Researcher: The target is the CxxH/CxxC protein from a Dehalococcoidia bacterium: MAKRWRPPFNFKRYCGDSATMLVHDLVCEKPDCHVSTFEDEQITMWDSEEEVAEVFAGGEWSQCQLCESGALYFTPREELK

The starting antibody Fv, numbered sequentially along its heavy (H:) and light (L:) chains, is: VH: EVQLQQSGPVLVKPGASVKISCKASGYTSKYYGMHWVRQSNGKSLEWIGRISSSSGFTSYKHNFKDKASLTVDKSSSTAYMELHSLTSEDSAVYYCARNRLEYWGQGTTLTVSS VL: QAVVTQESALTTSPGETVTLTCRSSTGAVASYGYLNWVQEKPDHLFTGLIAGISNRFPGVPARFSGSLIGDKAALTITGAQTEDEAIYFCALQIGTVLVFGGGTKLTVL

The two are predicted to dock like this:
């Protein structure tokens, strides 16, 4: 299922898993992302590429390589802008 | 520049607990998500665990769940690892590393000796 | 539990191309959500080289590249230099844990 309506997903596109600190793009989700097994407390959701790019610039989250849809890893760091 | 500065070397006796610090600087972000890793016998790396500064969520390798406790202090931009019930087998160099493993601390040598 | 295996040692010469590999006992490395390559230079100087299969961190020389070879991850140094003499680790996200390989000591003679 590419997007999920139920909380905490709320139809949002990008799903962060705090157990791995990986962000999954649910539009490109793969079975091996195991999103269906996440507990609510480990889930953080974002809706846009802009939001997620800023999150990656912060350095705490990494992009899941199974479901990445673009090269978001190396958006310029905020201290360089 | 991003820098991770760890606390200095520690020499303790078996059974002790120690707390190792890792102070982050040069970040523009308020997030200090951190891996902790140890290196024994000069080569092998062993992942201990990870902590999210934004949520406080922790993940540990199974054999470290009762050995290590990870915390963060956002106000001082410092991550901590407390190690419990130390034995000589815990003697190693301990590192903090930013979540992408791009930046590492300088290491903290722990020696557990009777 | 999963074992991540790397060559223990490789020797190359300046200007040569050398490839280091990283494999998992439990599956193809492309089946995991994250892969990382890290360099350790003398006196415990650790730096990240590659995030994911092939994404170089800013500032990492272009001679370093990451790829897949079958079910293994590969780090290739095209035109090795003497300062590339180091230990290279891969790390794989397996379930909720991160597993390091044993490290490859690269000697450049």
């Amino acid at each position: 299922m590419a997007k999920r309506w139920r909380p905490p997903f709320n139809f949002k596109r990008y799903c962060g898993d705090s157990a791995t600190m990986l962000v999954h793009d649910l539009v490109c989700e793969k079975p091996d992302c195991h999103v269906s097994t996440f507990e609510d407390e480990q889930i953080t959701m974002w809706d846009s590429e802009e939001e997620v790019a800023e999150v990656f610039a912060g350095g705490e989250w990494s992009q899941c390589q199974l479901c990445e849809s673009g090269a978001l890893y190396f958006t310029p760091r905020e201290e360089l802008k | 520049e991003v820098q991770l500065q760890q606390s200095g070397p520690v020499l303790v006796k078996p059974g002790a607990s120690v707390k190792i610090s890792c102070k982050a600087s040069g970040y523009t972000s308020k997030y200090y998500g951190m891996h902790w890793v140890r290196q024994s016998n000069g080569k092998s790396l062993e992942w201990i665990g990870r902590i999210s500064s934004s949520s406080g969520f922790t993940s540990y390798k199974h054999n470290f769940k009762d050995k290590a406790s990870l915390t963060v202090d956002k106000s001082s931009s410092t991550a901590y690892m407390e190690l419990h019930s130390l034995t000589s087998e815990d003697s190693a160099v301990y590192y903090c590393a930013r979540n992408r493993l791009e930046y590492w601390g300088q290491g903290t040598t722990l020696t557990v000796s009777s | 539990q999963a074992v991540v295996t790397q060559e223990s040692a490789l020797t190359t010469s300046p200007g040569e191309t050398v490839t280091l590999t990283c494999r998992s006992s439990t599956g193809a490395v492309a089946s995991y959500g994250y892969l990382n390559w890290v360099q350790e230079k003398p006196d415990h100087l650790f730096t990240g080289l590659i995030a994911g299969i092939s994404n170089r961190f800013p500032g990492v020389p272009a001679r370093f590249s990451g790829s897949l070879i079958g079910d293994k991850a590969a780090l290739t140094i095209t035109g090795a230099q003497t300062e590339d003499e180091a230990i290279y680790f891969c790390a794989l996200q397996i379930g909720t844990v991160l597993v390091f390989g044993g490290g490859t000591k690269l000697t450049v003679l």

Modeller: All structures and binding outcomes here are computer predictions, not measurements.

Researcher: H:Arg100 lies against target Phe56 and hydrogen-bonds to the Phe56 and Trp61 backbones, H:Gly33 grazes target Glu60, and H:Tyr27 has no stable contact. Is H:Y27N with H:G33A and H:R100M an upgrade?

Modeller: Yes, a predicted upgrade, and it becomes the parent. The pose shifts: H:Met100 meets target Ser62 and Pro76, H:Ala33 and H:Asn27 make only faint contacts, and H:Asn99 loses its hydrogen bonds to the target. Nonpolar packing may compensate, but no single mutation can take the credit.

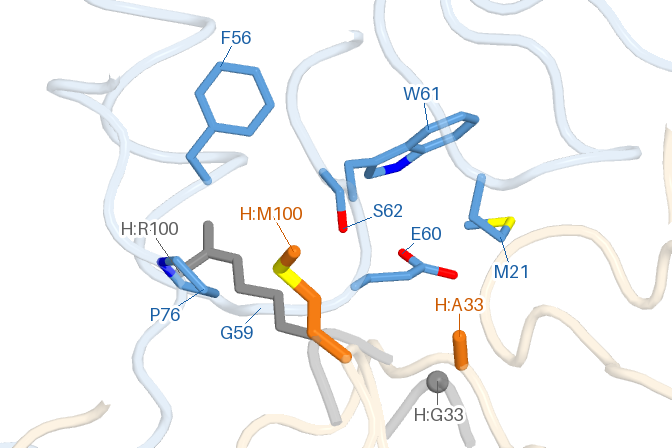
H:R100M and H:G33A near target Phe56, Glu60 and Pro76, with old side chains gray, new ones orange and target residues blue. Dashes in these pictures mark polar contacts in a single prediction; some don't hold up in repeat predictions, and the text doesn't count them.

Researcher: H:Arg50 hydrogen-bonds to the target's Ala19 backbone and touches its Thr20. Would ordering H:R50T give me a better binder?

Modeller: No, a far worse one is predicted, with no reliable pose. Threonine is probably too short to reach that backbone.

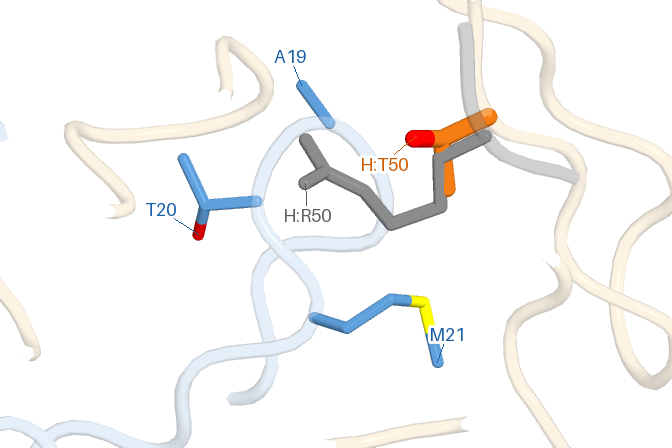
H:R50T overlaid on the parent's pose, beside target Ala19, Thr20 and Met21.

Researcher: L:Val97 has no consistent target contact. Is L:V97P bad news for binding?

Modeller: Neither good nor bad in the prediction, so the parent stays. Proline makes no lasting contact either, which may explain the tolerance, although H:Arg50's partner, target Ala19, loses its contact with L:Thr96.

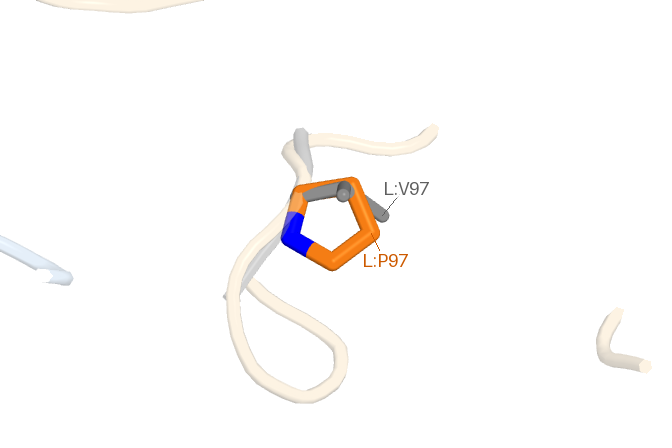
L:V97P, with no target residue close enough to draw.

Researcher: H:Ser52 rests against target Met21 and hydrogen-bonds to target Glu60. Does H:S52L sacrifice binding strength?

Modeller: Yes, much of the predicted strength goes, and no dependable pose emerges. Leucine has no hydroxyl to offer the carboxylate and probably crowds the site.

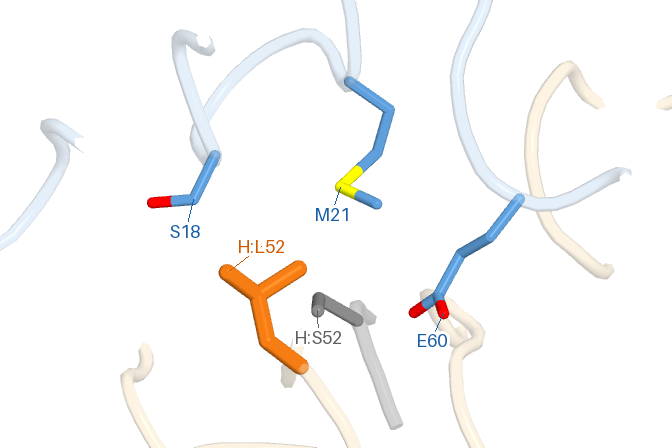
H:S52L beside target Ser18, Met21 and Glu60.

Researcher: Does H:S52I, replacing that same serine, hold the target more tightly?

Modeller: Seemingly not; its modelled grip loosens sharply, leaving the pose uncertain. Isoleucine likely shares leucine's problems: extra bulk and no side-chain hydrogen bond.

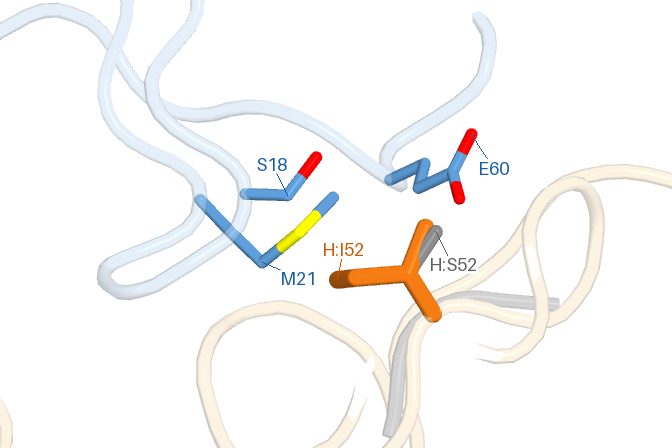
H:S52I overlaid on the parent's pose, near target Met21 and Glu60.

Researcher: H:Tyr32 only brushes target Glu60 and Glu78. Does H:Y32L reduce binding?

Modeller: Yes, predicted binding falls greatly. Leucine makes no stable contact, the pose shifts, and L:Pro58 leaves target Arg77. The contacts hardly explain so large a loss; perhaps the ring supports its loop.

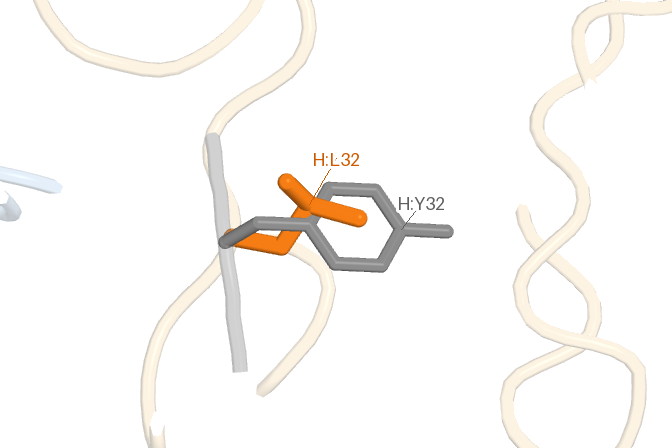
H:Y32L with the parent overlaid on the new pose and no target residue near enough to draw.

Researcher: L:Tyr32 hydrogen-bonds through its backbone to target Gln65. Is L:Y32V an upgrade?

Modeller: Yes, a computed upgrade, and this mutant becomes the parent. Valine keeps the backbone bond, and L:Val29 adds another to Gln65. H:Met100 trades target Ser62 for Tyr73 and Phe74. The smaller side chain may let the light-chain loop settle around Gln65.

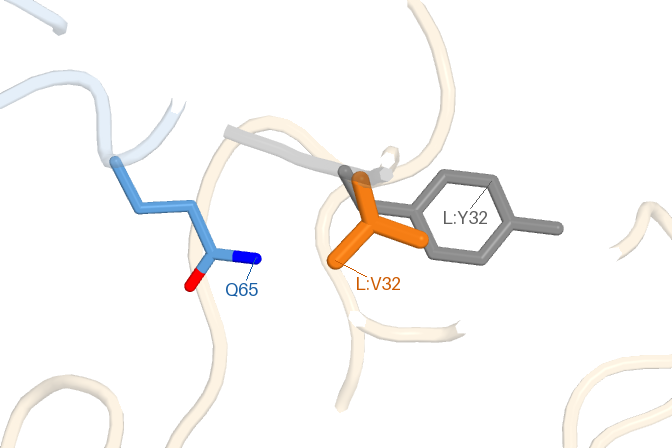
L:Y32V beside target Gln65.

Researcher: H:Ser55 grazes target Ser18, while H:Ser29 and H:Tyr103 lack stable contacts. Would ordering H:S29T with H:S55Y and H:Y103R give me a better binder?

Modeller: No, a far worse one is expected. H:Thr29 hydrogen-bonds to the target's Gly58 backbone, H:Tyr55 meets target Trp61, and H:Arg103 finds no steady partner. H:Phe57 loses target Ala19 and Gln42, which may outweigh the gains, though the mutations' effects cannot be separated.

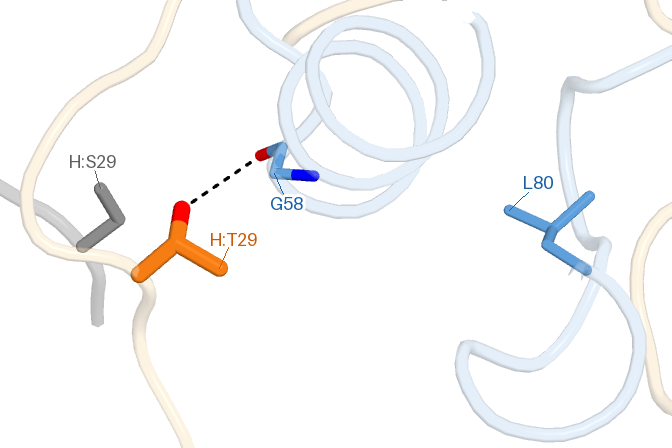
H:S29T near target Gly58 and Leu80.

Researcher: Is H:S55Q alone, at that serine beside target Ser18, bad news?

Modeller: Yes, bad news for predicted binding. Glutamine lies against target Ser18 and Trp61, but H:Arg50 loses target Met21, and H:Met100 and L:Asn55 lose target Tyr73. Like tyrosine here, it may gain local contact by unsettling packing elsewhere.

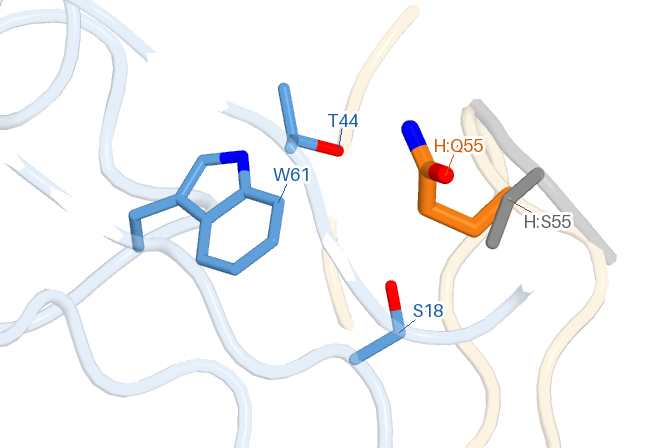
H:S55Q among target Ser18, Thr44 and Trp61.

Researcher: H:Ala33 brushes target Met21 and Glu60, H:Met100 sits against target Tyr73 and Phe74, and L:Val32's backbone bonds to target Gln65. Does combining H:A33P, H:M100H and L:V32Y sacrifice strength?

Modeller: Yes, computed strength drops steeply, with no trustworthy pose. The light-chain mutation undoes an earlier gain; proline may also distort its loop, and polar histidine may suit the aromatic patch less than flexible methionine.

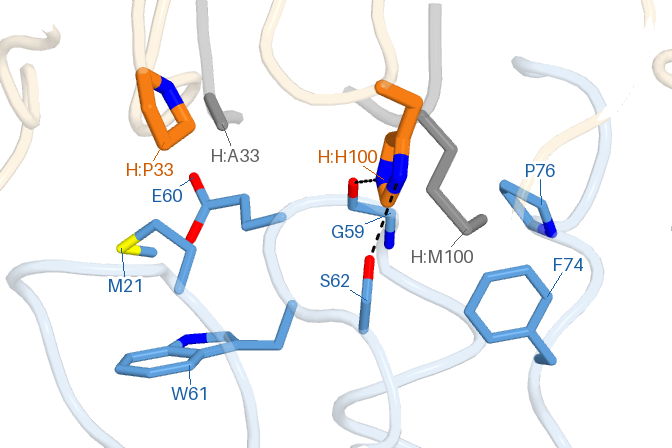
H:M100H and H:A33P near target Met21, Glu60 and Phe74.

Researcher: H:Ser52 still contacts target Met21 and Glu60. Does H:S52I hold on more tightly when made in the current parent?

Modeller: Seemingly not; the predicted grip is again far looser and the pose unresolved. The improved light chain apparently cannot make up for losing this serine.

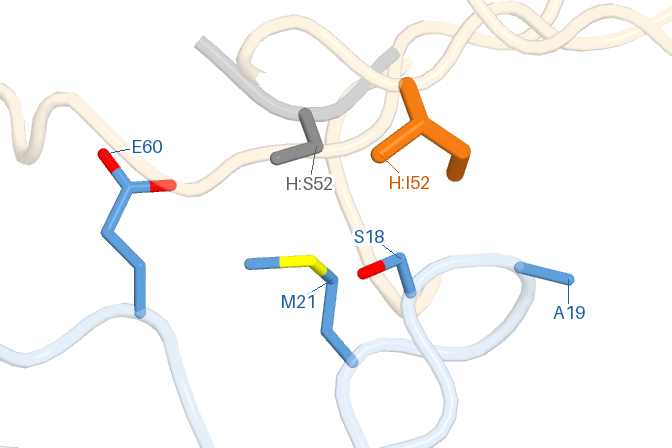
H:S52I beside target Ala19, Met21 and Glu60.

Researcher: H:Tyr32 and H:Ser53 skim target Glu60, and H:Thr28 has no regular partner. Does H:T28W with H:Y32D and H:S53G reduce binding?

Modeller: Yes, modelled binding is much reduced, with no reliable pose. Losing the H:Tyr32 ring may again matter, but the other mutations could contribute.

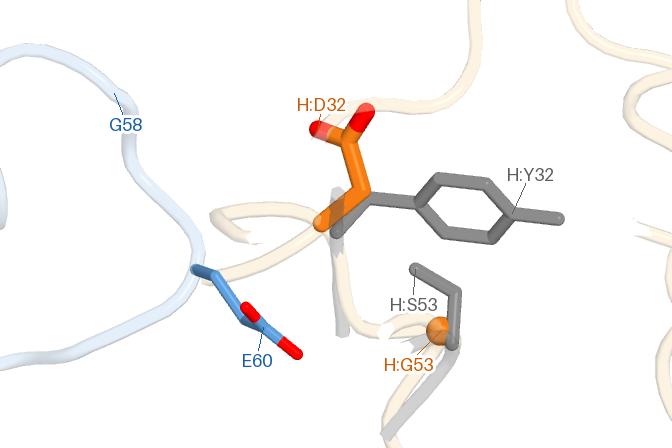
H:Y32D and H:S53G overlaid on the parent's pose, near target Gly58 and Glu60.

Researcher: H:Tyr103 makes no lasting target contact. Is H:Y103W an upgrade?

Modeller: No, a predicted downgrade. Tryptophan grazes target Glu78. Despite some new packing elsewhere, H:Met100 and L:Asn55 lose target Tyr73, and L:Phe57 loses target Phe74. The larger ring may disturb the fit over that patch.

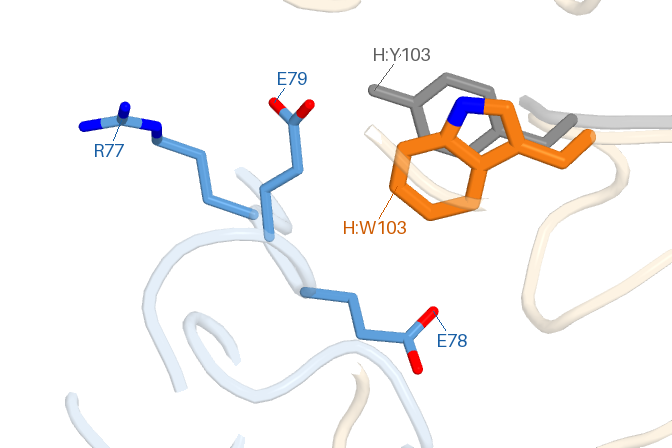
H:Y103W near target Arg77, Glu78 and Glu79.

Researcher: H:Phe57 covers target Ser18, Ala19 and Gln42, H:Ser52 bonds to target Glu60, and H:Asn27 has no stable contact. Would ordering H:N27R with H:S52V and H:F57Y give me a better binder?

Modeller: No, the prediction is far worse, without a convincing pose. Valine is a plausible culprit, given leucine and isoleucine at that position, but it is not isolated here.

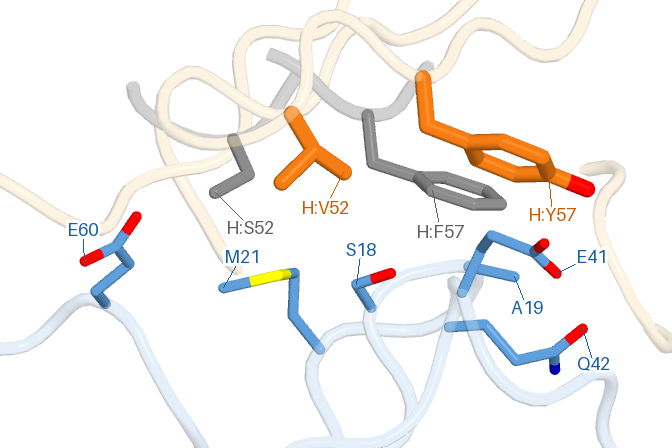
H:S52V and H:F57Y near target Ala19, Met21, Gln42 and Glu60.

Researcher: L:Tyr34 presses against target Leu22 and Ser62, and L:Gln93 brushes target Thr20 and Leu22. Are L:Y34W and L:Q93W, together with H:F57Y at that same phenylalanine, bad news?

Modeller: Yes, very bad news for predicted binding, and the pose is uncertain. Two tryptophans may overfill the space around target Leu22, though H:F57Y could share the blame.

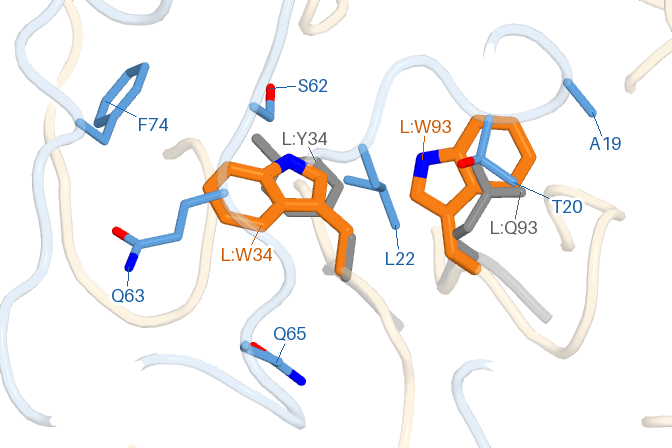
L:Y34W and L:Q93W near target Thr20, Leu22 and Ser62.

Researcher: H:Arg50 bonds to the target's Ala19 backbone and now lies along its Thr20 and Met21. Does H:R50L sacrifice strength?

Modeller: Yes, a large loss is predicted. Leucine only grazes target Gly59, and in the shifted pose H:Ser52 and H:Ser54 lose hydrogen bonds to target Glu60. As with threonine, arginine's reach and hydrogen-bonding tip seem to be missed.

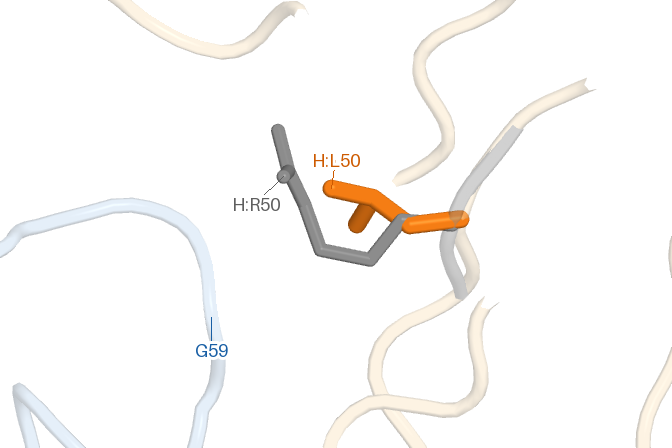
H:R50L near target Gly59, with the parent overlaid on the new pose.

Researcher: Which design is best overall?

Modeller: The one carrying H:Y27N, H:G33A, H:R100M and L:Y32V. It is predicted to bind far better than the start, with a confidently modelled interface: VH: EVQLQQSGPVLVKPGASVKISCKASGNTSKYYAMHWVRQSNGKSLEWIGRISSSSGFTSYKHNFKDKASLTVDKSSSTAYMELHSLTSEDSAVYYCARNMLEYWGQGTTLTVSS VL: QAVVTQESALTTSPGETVTLTCRSSTGAVASVGYLNWVQEKPDHLFTGLIAGISNRFPGVPARFSGSLIGDKAALTITGAQTEDEAIYFCALQIGTVLVFGGGTKLTVL

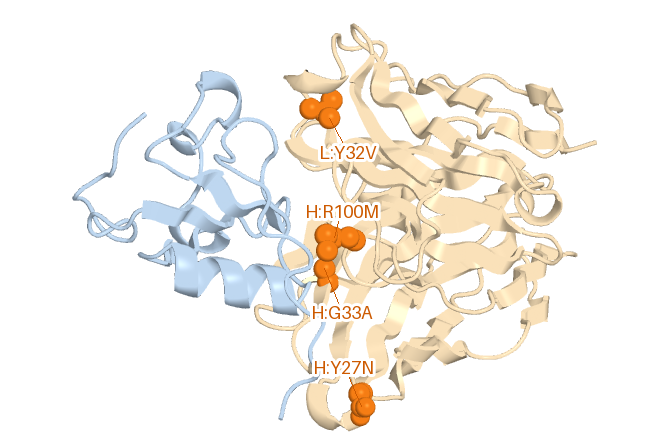
The final complex, with the target pale blue, the binder pale orange and the mutated side chains as orange spheres.

Researcher: What does this target want from a binder?

Modeller: The predictions favor a long hydrogen-bond donor, H:Arg50, at the target's Ala19 backbone, and a small hydroxyl side chain, H:Ser52, joining H:Ser54 at target Glu60. H:Phe57 supplies a ring against target Ser18, Ala19 and Gln42, and L:Tyr34 another against target Leu22, though neither is varied alone.

They also favor compact L:Val32 in a loop whose backbone holds target Gln65. Target Tyr73 and Phe74 take mostly nonpolar packing from H:Met100 and the light chain around L:Phe57, although methionine's benefit is never isolated.

They argue against shortening H:Arg50, putting hydrophobic bulk at H:Ser52, removing the H:Tyr32 ring, or enlarging H:Ser55 or H:Tyr103, where new contacts come with the loss of established ones.